A nanobody against a DUF3107 family protein, edit by edit

The target has only one tryptophan, and it sits in the middle of the site this nanobody is aimed at. It is large, flat and mostly nonpolar, and it lies on a strand beside a leucine, with an arginine and a histidine following a little further along the chain. A binder here has to cover greasy surface and satisfy charged and polar groups at the same time. The target is a DUF3107 family protein from the Terrabacteria group. Everything below, structures and outcomes alike, is computed; no assay stands behind any of it.

Target sequence: MSKPVNVRVGMASAREMELKVDDGDKLATDFEKAVADGQPLLWITDSKGHRHGLVVSKVAFLEIENDEERTGIGFSPS
Starting nanobody: QVQLQESGGGLVQAGGSLRLSCTASGRTFSILIVGWFRQAPGKDREFVAAIDWEGGGTDNAGSVKGRFTISRDNAKNTVYLQMNSLKPEDTAVYYCAAIDIDSDEPLNPFDYWGQGTQVTVSS

Backbone model:
Amino acid sequence: MSKPVNVRVGMASAREMELKVDDGDKLATDFEKAVADGQPLLWITDSKGHRHGLVVSKVAFLEIENDEERTGIGFSPS
Amino acid sequence: QVQLQESGGGLVQAGGSLRLSCTASGRTFSILIVGWFRQAPGKDREFVAAIDWEGGGTDNAGSVKGRFTISRDNAKNTVYLQMNSLKPEDTAVYYCAAIDIDSDEPLNPFDYWGQGTQVTVSS
Repeated sequence: MSKPVNVRVGMASAREMELKVDDGDKLATDFEKAVADGQPLLWITDSKGHRHGLVVSKVAFLEIENDEERTGIGFSPS
Repeated sequence: QVQLQESGGGLVQAGGSLRLSCTASGRTFSILIVGWFRQAPGKDREFVAAIDWEGGGTDNAGSVKGRFTISRDNAKNTVYLQMNSLKPEDTAVYYCAAIDIDSDEPLNPFDYWGQGTQVTVSS
């Protein structure tokens, strides 16, 4: 049973938002595949069960935090 | 400033096909993504498919993968949803929706919606 993790989504507009998700590694993998495949949307289910459509081309980075050590993971869409 | 009009809905027998059209007017140069959603009676609206207006990349919901194909004809400002192997479970009102290239909402960003077209699949 995984604990929810914070994910910070940075947009090309410099706007940011945070989500809590149950599996941050899966989200990172899904985002990398979406970029590689030219997929326009990535649907994210947050830890409360709400579904969000992320516009892949507008994301500048994803930052996935964990309880053991806070580390930033930056992704550049394109 | 973008208006969307769906067409092509109707009654079809299970196993049949329909093609829906979504024609855009107004500020069509500002369209980033066009998507199709559907809503069956008593259910939440669900995502069906989306296409990047300029780049042509697509995405389909798992429930329709392999049966539905989204495509576009930019010269006609039109997006199509080809629906094959239709099932009674596909019965719903189908909505076209669009994301504005200038939208600053990072999630759930669909700004424009059509009025919907009914698709009914009889068994």

Residues are numbered sequentially along each chain as shown, not by an antibody scheme. The tryptophan is W43. In the starting model, two binder framework residues, F37 and F47, rest on it, and F47 also reaches the target's L41. The binder's CDR1 offers L32 to the target's K58 and I33 to its P40. CDR2 places A50 against L41 and D59 against Q39 and P40. CDR3 does most of the rest: D104 and E105 form salt bridges with the target's R15, while P106, L107, N108, P109 and F110 run along its strands. Each design below is built on the running best at that point.

1. Judged against the running best, I51->V + D52->L is predicted to confer plainly diminished binding to the target. Both positions are in CDR2, where the original isoleucine and aspartate make only slight contact with the target's P40. The model of the edited complex is not reliable enough to show what replaces them. Such light contacts do not explain the loss, and the two edits cannot be separated. The starting design remains the running best.

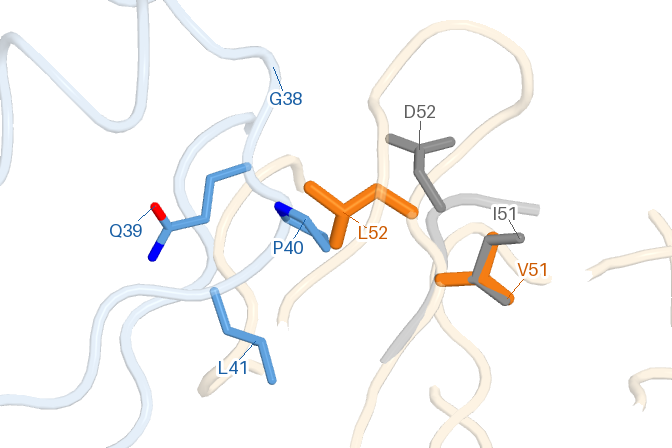
Close-up of D52->L and I51->V laid onto the earlier design's pose, with the old side chains in gray, the new ones in orange and the target's G38, Q39, P40 and L41 in blue. These views use one predicted model apiece and draw its polar contacts as dashes; the text follows the consensus of the predictions, so the two can differ.

2. Under I33->F + L107->Y, binding to the target is predicted to be far worse. In the running best, I33 of CDR1 lies against the target's P40, and L107 of CDR3 nestles among its M17, L19, H52 and L54. No trustworthy placement emerges for the edited binder, so the new contacts cannot be read. One possible reason is that tyrosine brings a polar hydroxyl into a mostly nonpolar patch. The running best is unchanged.

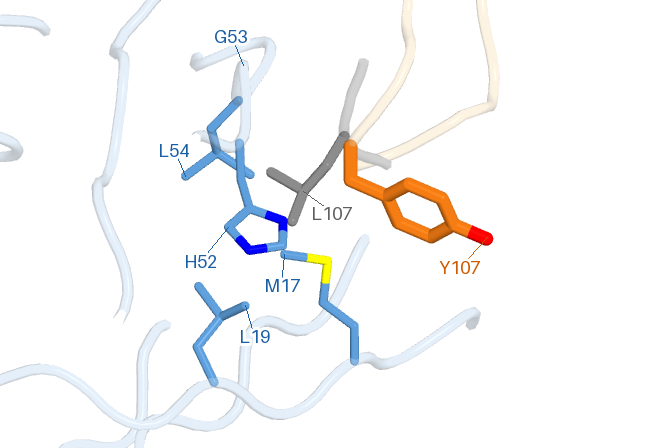
Close-up of L107->Y beside the target's M17, L19, H52, G53 and L54.

3. For the S103->Y + F110->I variant, the interface with the target is predicted to bind far worse. Both residues are in CDR3. S103 hydrogen-bonds to the target's K58 through its backbone, and F110 covers the target's L41. The edited complex has no dependable model. Isoleucine is smaller than phenylalanine and lacks its ring, which may leave L41 poorly covered, though the part played by tyrosine at 103 remains open. Neither edit is kept.

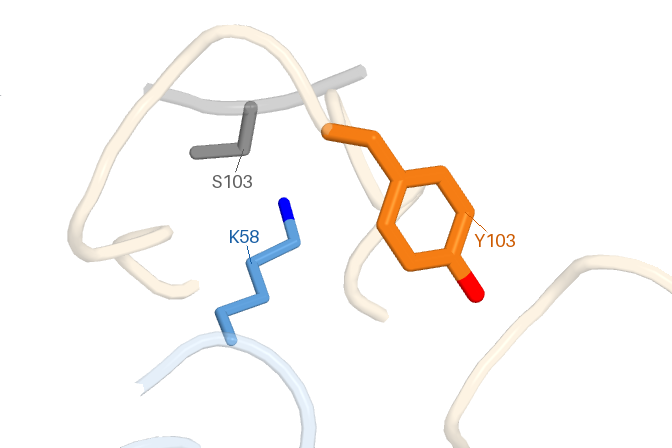
Close-up of S103->Y laid onto the earlier design's pose, near the target's K58.

4. With I33->R + N108->D introduced, the predicted affinity of the binder for the target falls by a large margin. I33 in CDR1 rests on the target's P40. N108 in CDR3 is a polar anchor: its side chain hydrogen-bonds to H52 and to the backbone of G53, and its own backbone bonds with that of G53. The new pose is too uncertain to interpret. Arginine probably suits position 33 poorly, since it puts a charge where a nonpolar side chain met a proline. The running best stands.

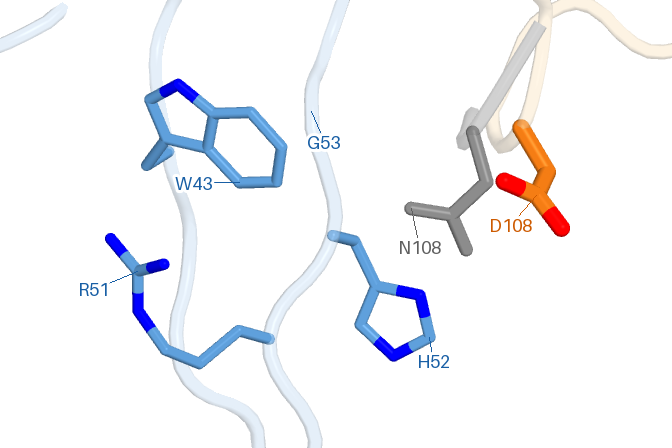
Close-up of N108->D laid onto the earlier design's pose, with the target's W43, R51, H52 and G53.

5. The effect of S103->W + N108->M on binding, judged against the running best, is a predicted reduction, plain rather than large. Both edits are in CDR3. Before them, the backbone of S103 bonds to the target's K58, and the side chain of N108 bonds to H52 and to the backbone of G53. The model gives no firm view of the contacts afterward. Methionine has no amide to replace those side-chain hydrogen bonds, which may account for part of the loss. What tryptophan does at 103 cannot be judged from this pair, and the running best stays as it was.

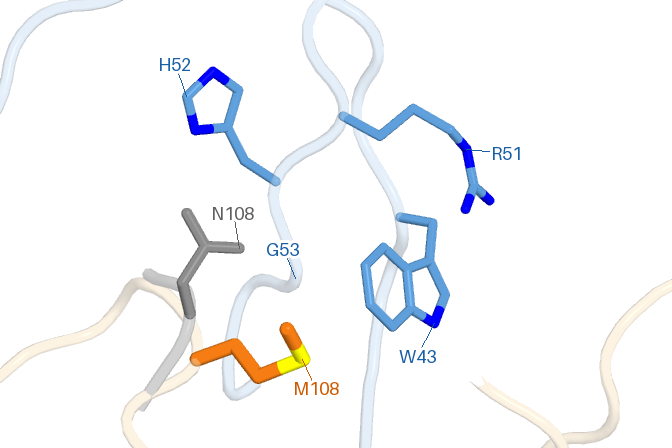
Close-up of N108->M with the target's W43, R51, H52 and G53.

6. It is through G55->S + P106->L that the binder is modified, and its predicted affinity for the target holds roughly steady. G55 in CDR2 has no lasting contact with the target, and neither does the serine. P106 in CDR3 starts against M11 and M17. The leucine keeps both, adds V9, L54 and K58, and gains a backbone-to-backbone hydrogen bond with V55. The contacts do not explain why this broader coverage brings no predicted gain. The edits are not carried forward.

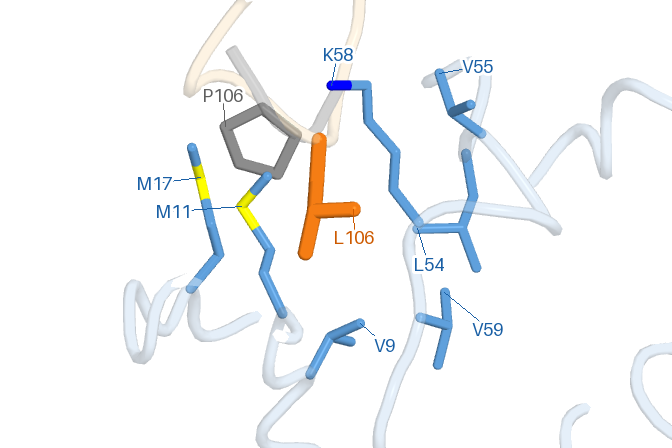
Close-up of P106->L among the target's V9, M11, M17, L54, V55, K58 and V59.

7. Judged against the running best, A50->F + F110->W is predicted to confer greatly diminished binding to the target. A50 in CDR2 and F110 in CDR3 both lie against the target's L41. The edited complex cannot be placed with any certainty. Both replacements are larger than the residues they displace, so crowding around that leucine is a reasonable inference, although the pair does not show which one matters more. The running best does not move.

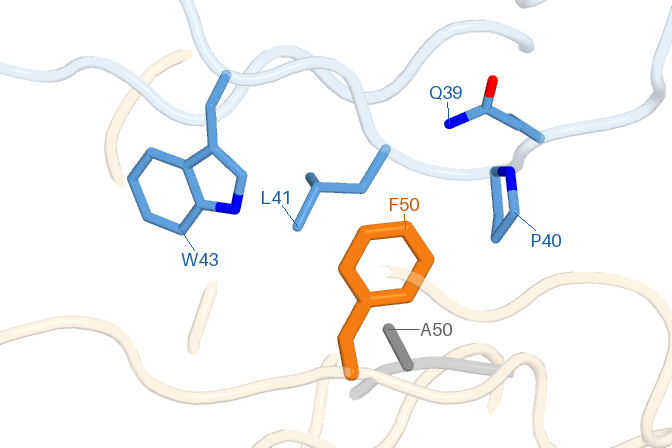
Close-up of A50->F with the target's Q39, P40, L41 and W43.

8. Under L32->E + S103->W, binding to the target is predicted to be far better. In CDR1, L32 merely lies against the target's K58; E32 forms a salt bridge with it and also touches V55. In CDR3, S103 offers only a backbone hydrogen bond to K58, whereas W103 covers M11, L54, V55 and K58, and its side chain bonds to the backbone of G53. Nearby, I33 gains V55, and P106 gains H52 and a backbone-to-backbone bond with G53. In exchange, L107 leaves L19 and L54, and N108 loses its bond to H52. The likely reason is a good match of character, with an acid facing a lysine and a broad aromatic over nonpolar surface. The two edits arrive together, so neither earns the credit alone. Both are carried forward in the new running best.

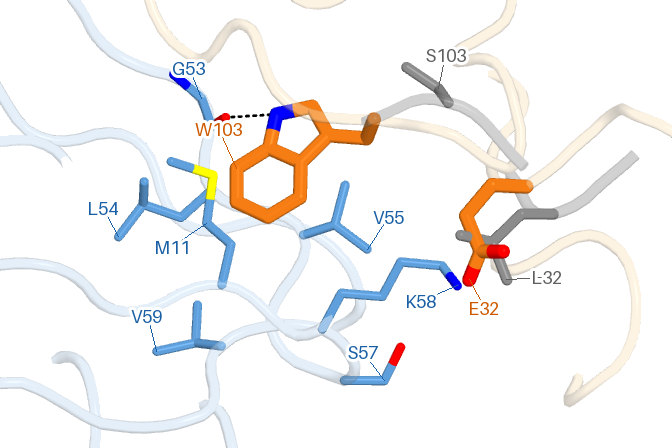
Close-up of S103->W and L32->E with the target's M11, G53, L54, V55, S57, K58 and V59.

9. For the D59->F + P109->V variant, the interface with the target is predicted to bind far worse. In the running best, D59 of CDR2 now lies against the target's Q39 alone, and P109 of CDR3 sits on W43. No settled arrangement appears once both are changed. The contacts at stake are modest and do not explain so large a drop, nor do they show which edit is responsible. Neither is kept.

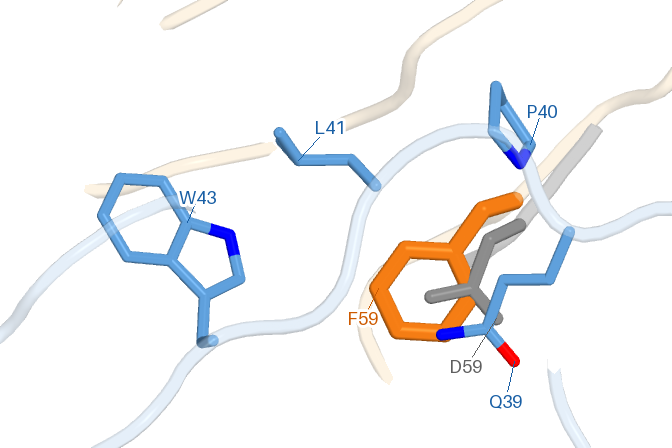
Close-up of D59->F with the target's Q39, P40, L41 and W43.

10. With S30->R + D59->L introduced, the predicted affinity of the binder for the target rises plainly. Residue 30, in CDR1, has no lasting contact with the target as serine or as arginine. At 59 in CDR2, aspartate touches only Q39, while leucine keeps Q39 and adds L41. A nonpolar side chain plausibly suits the edge of that leucine better than a charged one. The visible change is all at position 59, but no variant tests it without S30->R. Both edits enter the new running best.

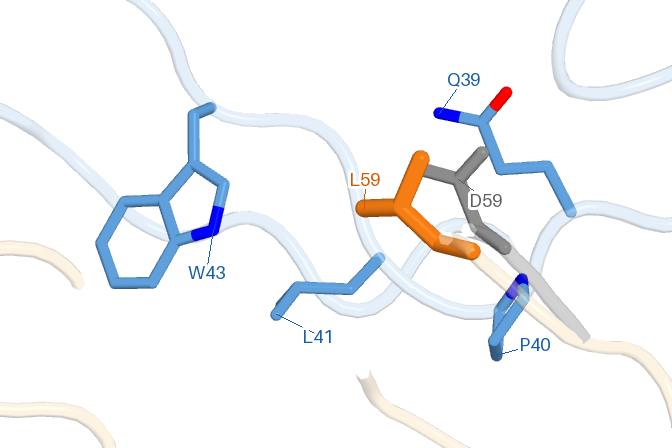
Close-up of D59->L with the target's Q39, P40, L41 and W43.

11. The effect of E105->K + P106->R + L107->G on binding, judged against the running best, is a predicted improvement, and a plain one. All three edits are adjacent in CDR3. E105 gives up its salt bridge with the target's R15, and K105 only grazes M11 and M17. P106 had covered M11, M17, H52 and L54 and shared a backbone bond with G53; R106 keeps M17 and H52, and its side chain bonds to the backbone of E18. L107 had rested on H52; G107 uses its backbone to bond with H52 and with the backbone of G53. W103 gains M17 but loses its bond to G53, P109 gains G53, E32 keeps only its salt bridge with K58, and F110 leaves W43. The gain may come from new hydrogen bonds outweighing the lost salt bridge, but the three edits cannot be told apart. All are carried forward.

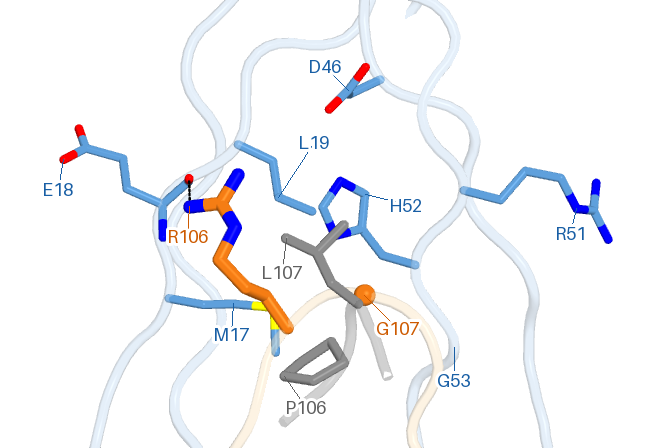
Close-up of P106->R and L107->G with the target's M17, E18, L19, D46, R51, H52 and G53.

12. It is through I99->F + I101->N that the binder is modified, and its predicted affinity for the target falls by a large margin. Both positions are in CDR3. I99 lies against the target's V55, and I101 bonds to K58 through its backbone. The edited pose is too poorly defined to read. Phenylalanine is bulkier than isoleucine and may not fit beside V55, though asparagine could equally be at fault. The running best is retained.

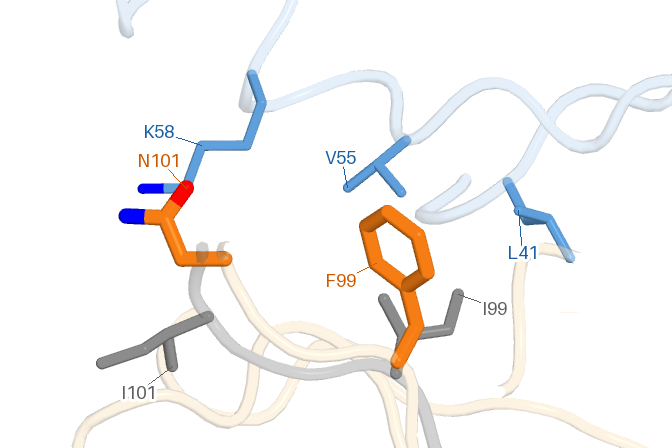
Close-up of I99->F and I101->N with the target's L41, V55 and K58.

13. Judged against the running best, D52->P + G107->Q + N108->P is predicted to confer greatly diminished binding to the target. In CDR2, proline at 52 still rests on the target's P40, as aspartate did. In CDR3, Q107 lies on H52 and its side chain bonds to the backbone of G53, but the backbone bonds made by G107 are gone. N108 had only grazed W43 and R51, and P108 finds no lasting contact. W103 leaves M17, R106 loses both M17 and E18, and K105 comes close to R15, which has the same charge. F110 does regain W43. Glutamine is much larger than glycine, which may disturb this tight stretch of loop. None of the three is kept.

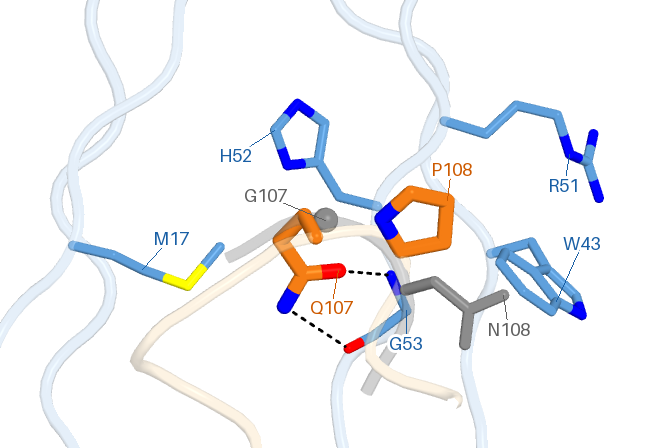
Close-up of G107->Q and N108->P with the target's M17, W43, R51, H52 and G53.

14. Under E32->R + N108->Q, binding to the target is predicted to be far worse. In CDR1, E32 holds the salt bridge with the target's K58; R32 has only faint contact with V55 and S57. In CDR3, the slight contact of N108 with W43 and R51 vanishes with glutamine. W103 leaves M17 and V59, and R106 loses its bond to E18, while D104 gains S13. Arginine and lysine are both positive, so repulsion where there was attraction is a fair inference. The running best keeps E32 and N108.

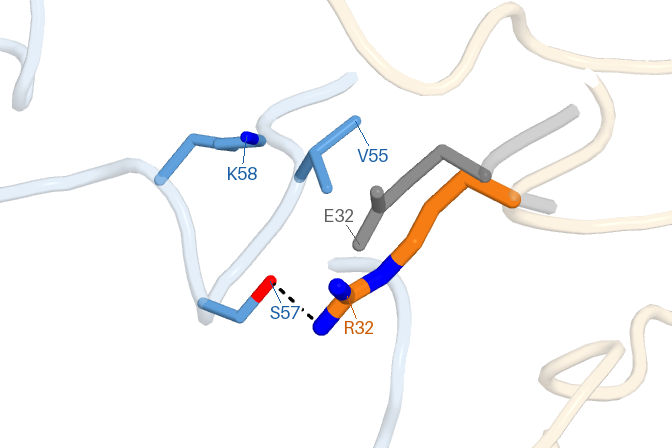
Close-up of E32->R with the target's V55, S57 and K58.

15. For the L59->D + W103->S + G107->S variant, the interface with the target is predicted to bind far worse. In CDR2, D59 keeps Q39 but loses L41. In CDR3, W103 had covered M11, M17, L54, V55, K58 and V59, and S103 holds none of them. G107's backbone bonds to H52 and G53 give way to light brushes with W43, R51, H52 and G53. R106 also leaves H52, and P109 leaves W43. Serine is too small and polar to replace tryptophan's coverage, which probably contributes, but three edits share the result. All are left behind.

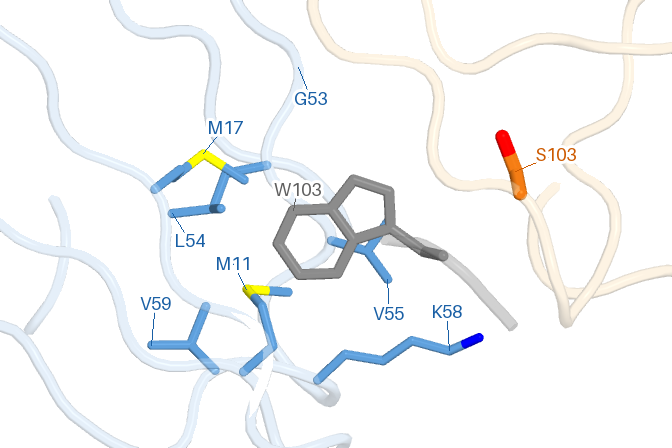
Close-up of W103->S with the target's M11, M17, G53, L54, V55, K58 and V59.

16. With D52->E + I101->V introduced, the predicted affinity of the binder for the target falls sharply. Both swaps look mild. In CDR2, glutamate at 52 lies against the target's P40 just as aspartate did. In CDR3, V101 loses the backbone hydrogen bond that I101 makes to K58 and is left with a faint touch, although E32 gains some contact with the same lysine. The lost bond may contribute, but the contacts do not account for the size of the fall. The running best holds.

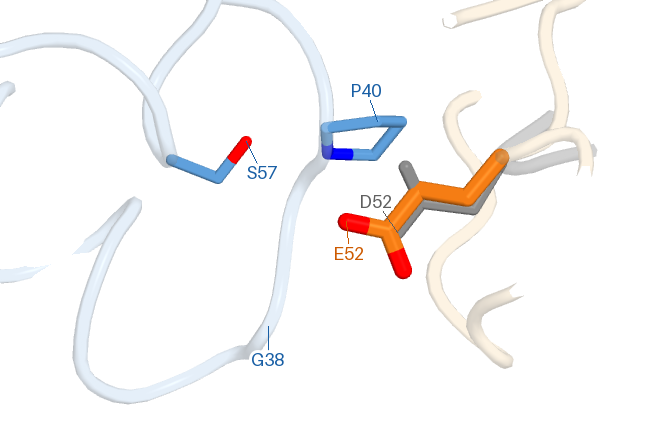
Close-up of D52->E with the target's G38, P40 and S57.

17. The effect of I51->V + W103->L + R106->F on binding, judged against the running best, is a large predicted reduction. In CDR2, the slight contact of I51 with the target's P40 disappears. In CDR3, L103 keeps none of the broad surface that W103 covered, and F106 keeps M17 but loses H52 and the bond to the backbone of E18. D104 gains a hydrogen bond to S13. Leucine is nonpolar but smaller than tryptophan and not aromatic, so greasiness alone may not be enough at 103. The three edits are dropped together.

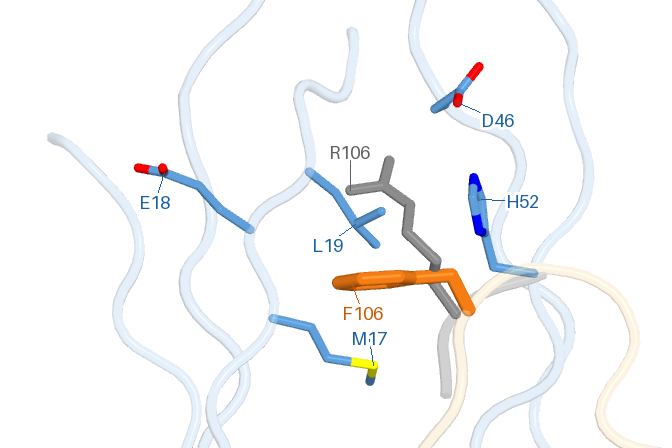
Close-up of R106->F with the target's M17, E18, L19, D46 and H52.

18. It is through T58->L + D104->E that the binder is modified, and its predicted affinity for the target drops by a wide margin. T58 in CDR2 only skims the target's G38, Q39 and P40. D104 in CDR3 lies against R15. No credible pose is available for the edited complex. Glutamate keeps the negative charge but is longer, so its size may be the difficulty at 104, if that edit is the cause at all. The running best is unchanged.

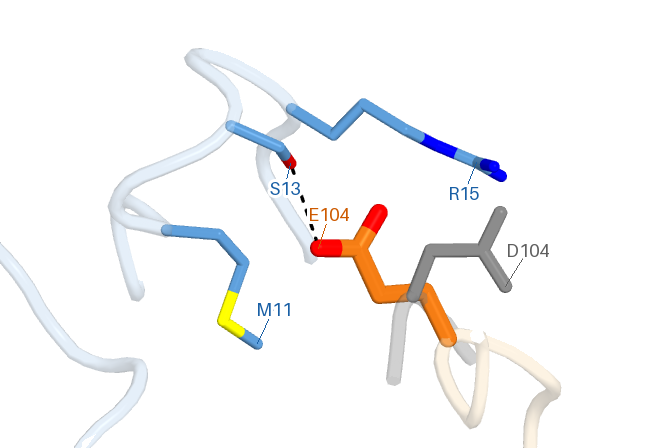
Close-up of D104->E with the target's M11, S13 and R15.

19. Judged against the running best, D104->Y + K105->M is predicted to confer greatly diminished binding to the target. Both residues are in CDR3. Y104 still lies against the target's R15, and M105 keeps a light touch on M17 but not the one K105 had on M11. The contacts hardly change, so they do not explain the fall. The loss of a negative charge beside an arginine may be part of it. Neither edit is kept.

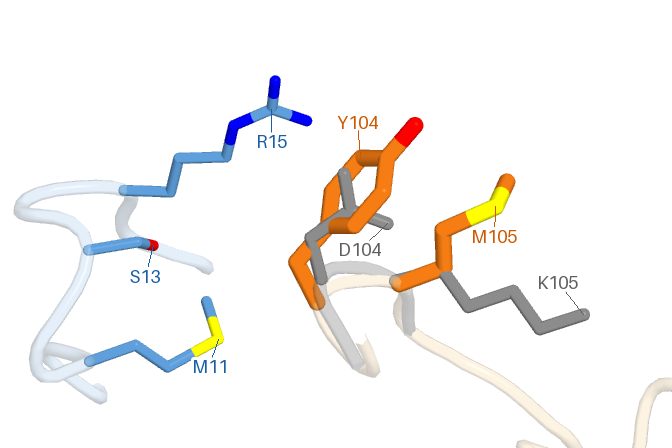
Close-up of K105->M and D104->Y with the target's M11, S13 and R15.

The overall best is therefore the design reached with E105->K + P106->R + L107->G, which also carries L32->E, S103->W, S30->R and D59->L. It is predicted to bind far better than the starting nanobody, and its interface is modelled with confidence.

Final nanobody: QVQLQESGGGLVQAGGSLRLSCTASGRTFRIEIVGWFRQAPGKDREFVAAIDWEGGGTLNAGSVKGRFTISRDNAKNTVYLQMNSLKPEDTAVYYCAAIDIDWDKRGNPFDYWGQGTQVTVSS

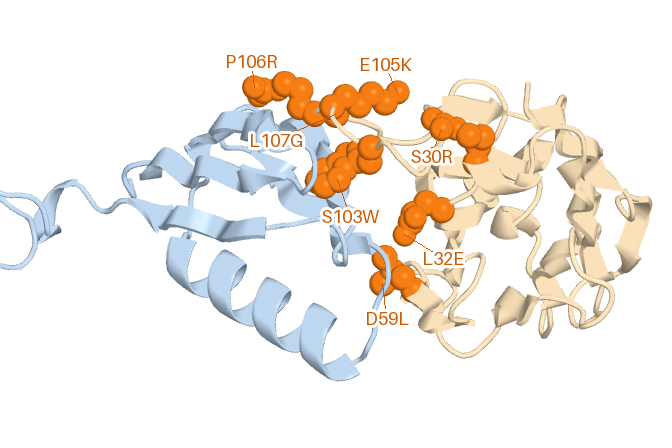
The whole final complex, with the target in pale blue, the binder in pale orange and the side chains that differ from the start as orange spheres.

The predictions favor a binder that meets this target with matched character at each point. At binder position 32, an acid facing the target's K58 is favored, and a basic residue there is best avoided. At 103, a tryptophan spread over M11, M17, L54, V55, K58 and V59 appears central. Serine, tyrosine and leucine all sit in weaker designs, but tryptophan also fell short when paired with N108->M, so it does not guarantee a gain.

Around L41, the predictions favor nonpolar side chains of the right size: leucine at 59, alanine at 50 and phenylalanine at 110. Isoleucine at 33, against P40 and V55, and at 99, against V55, also looks worth keeping. The framework phenylalanines at 37 and 47 cover W43 throughout and were never tested.

Along H52 and G53, a glycine at 107 that bonds through its backbone is favored over the larger residues tried. Arginine at 106, which reaches the backbone of E18, came in with that glycine and with K105, so their separate worth is unknown. Aspartate at 104, beside R15, and isoleucine at 101, whose backbone bonds to K58, are safest left alone, since even close relatives came out far worse. Asparagine at 108 also looks best kept, although its contacts in the final model are slight. Almost every one of these lessons comes from edits made in company, so single changes at 32, 103, 59 and 106 would be the most informative next designs.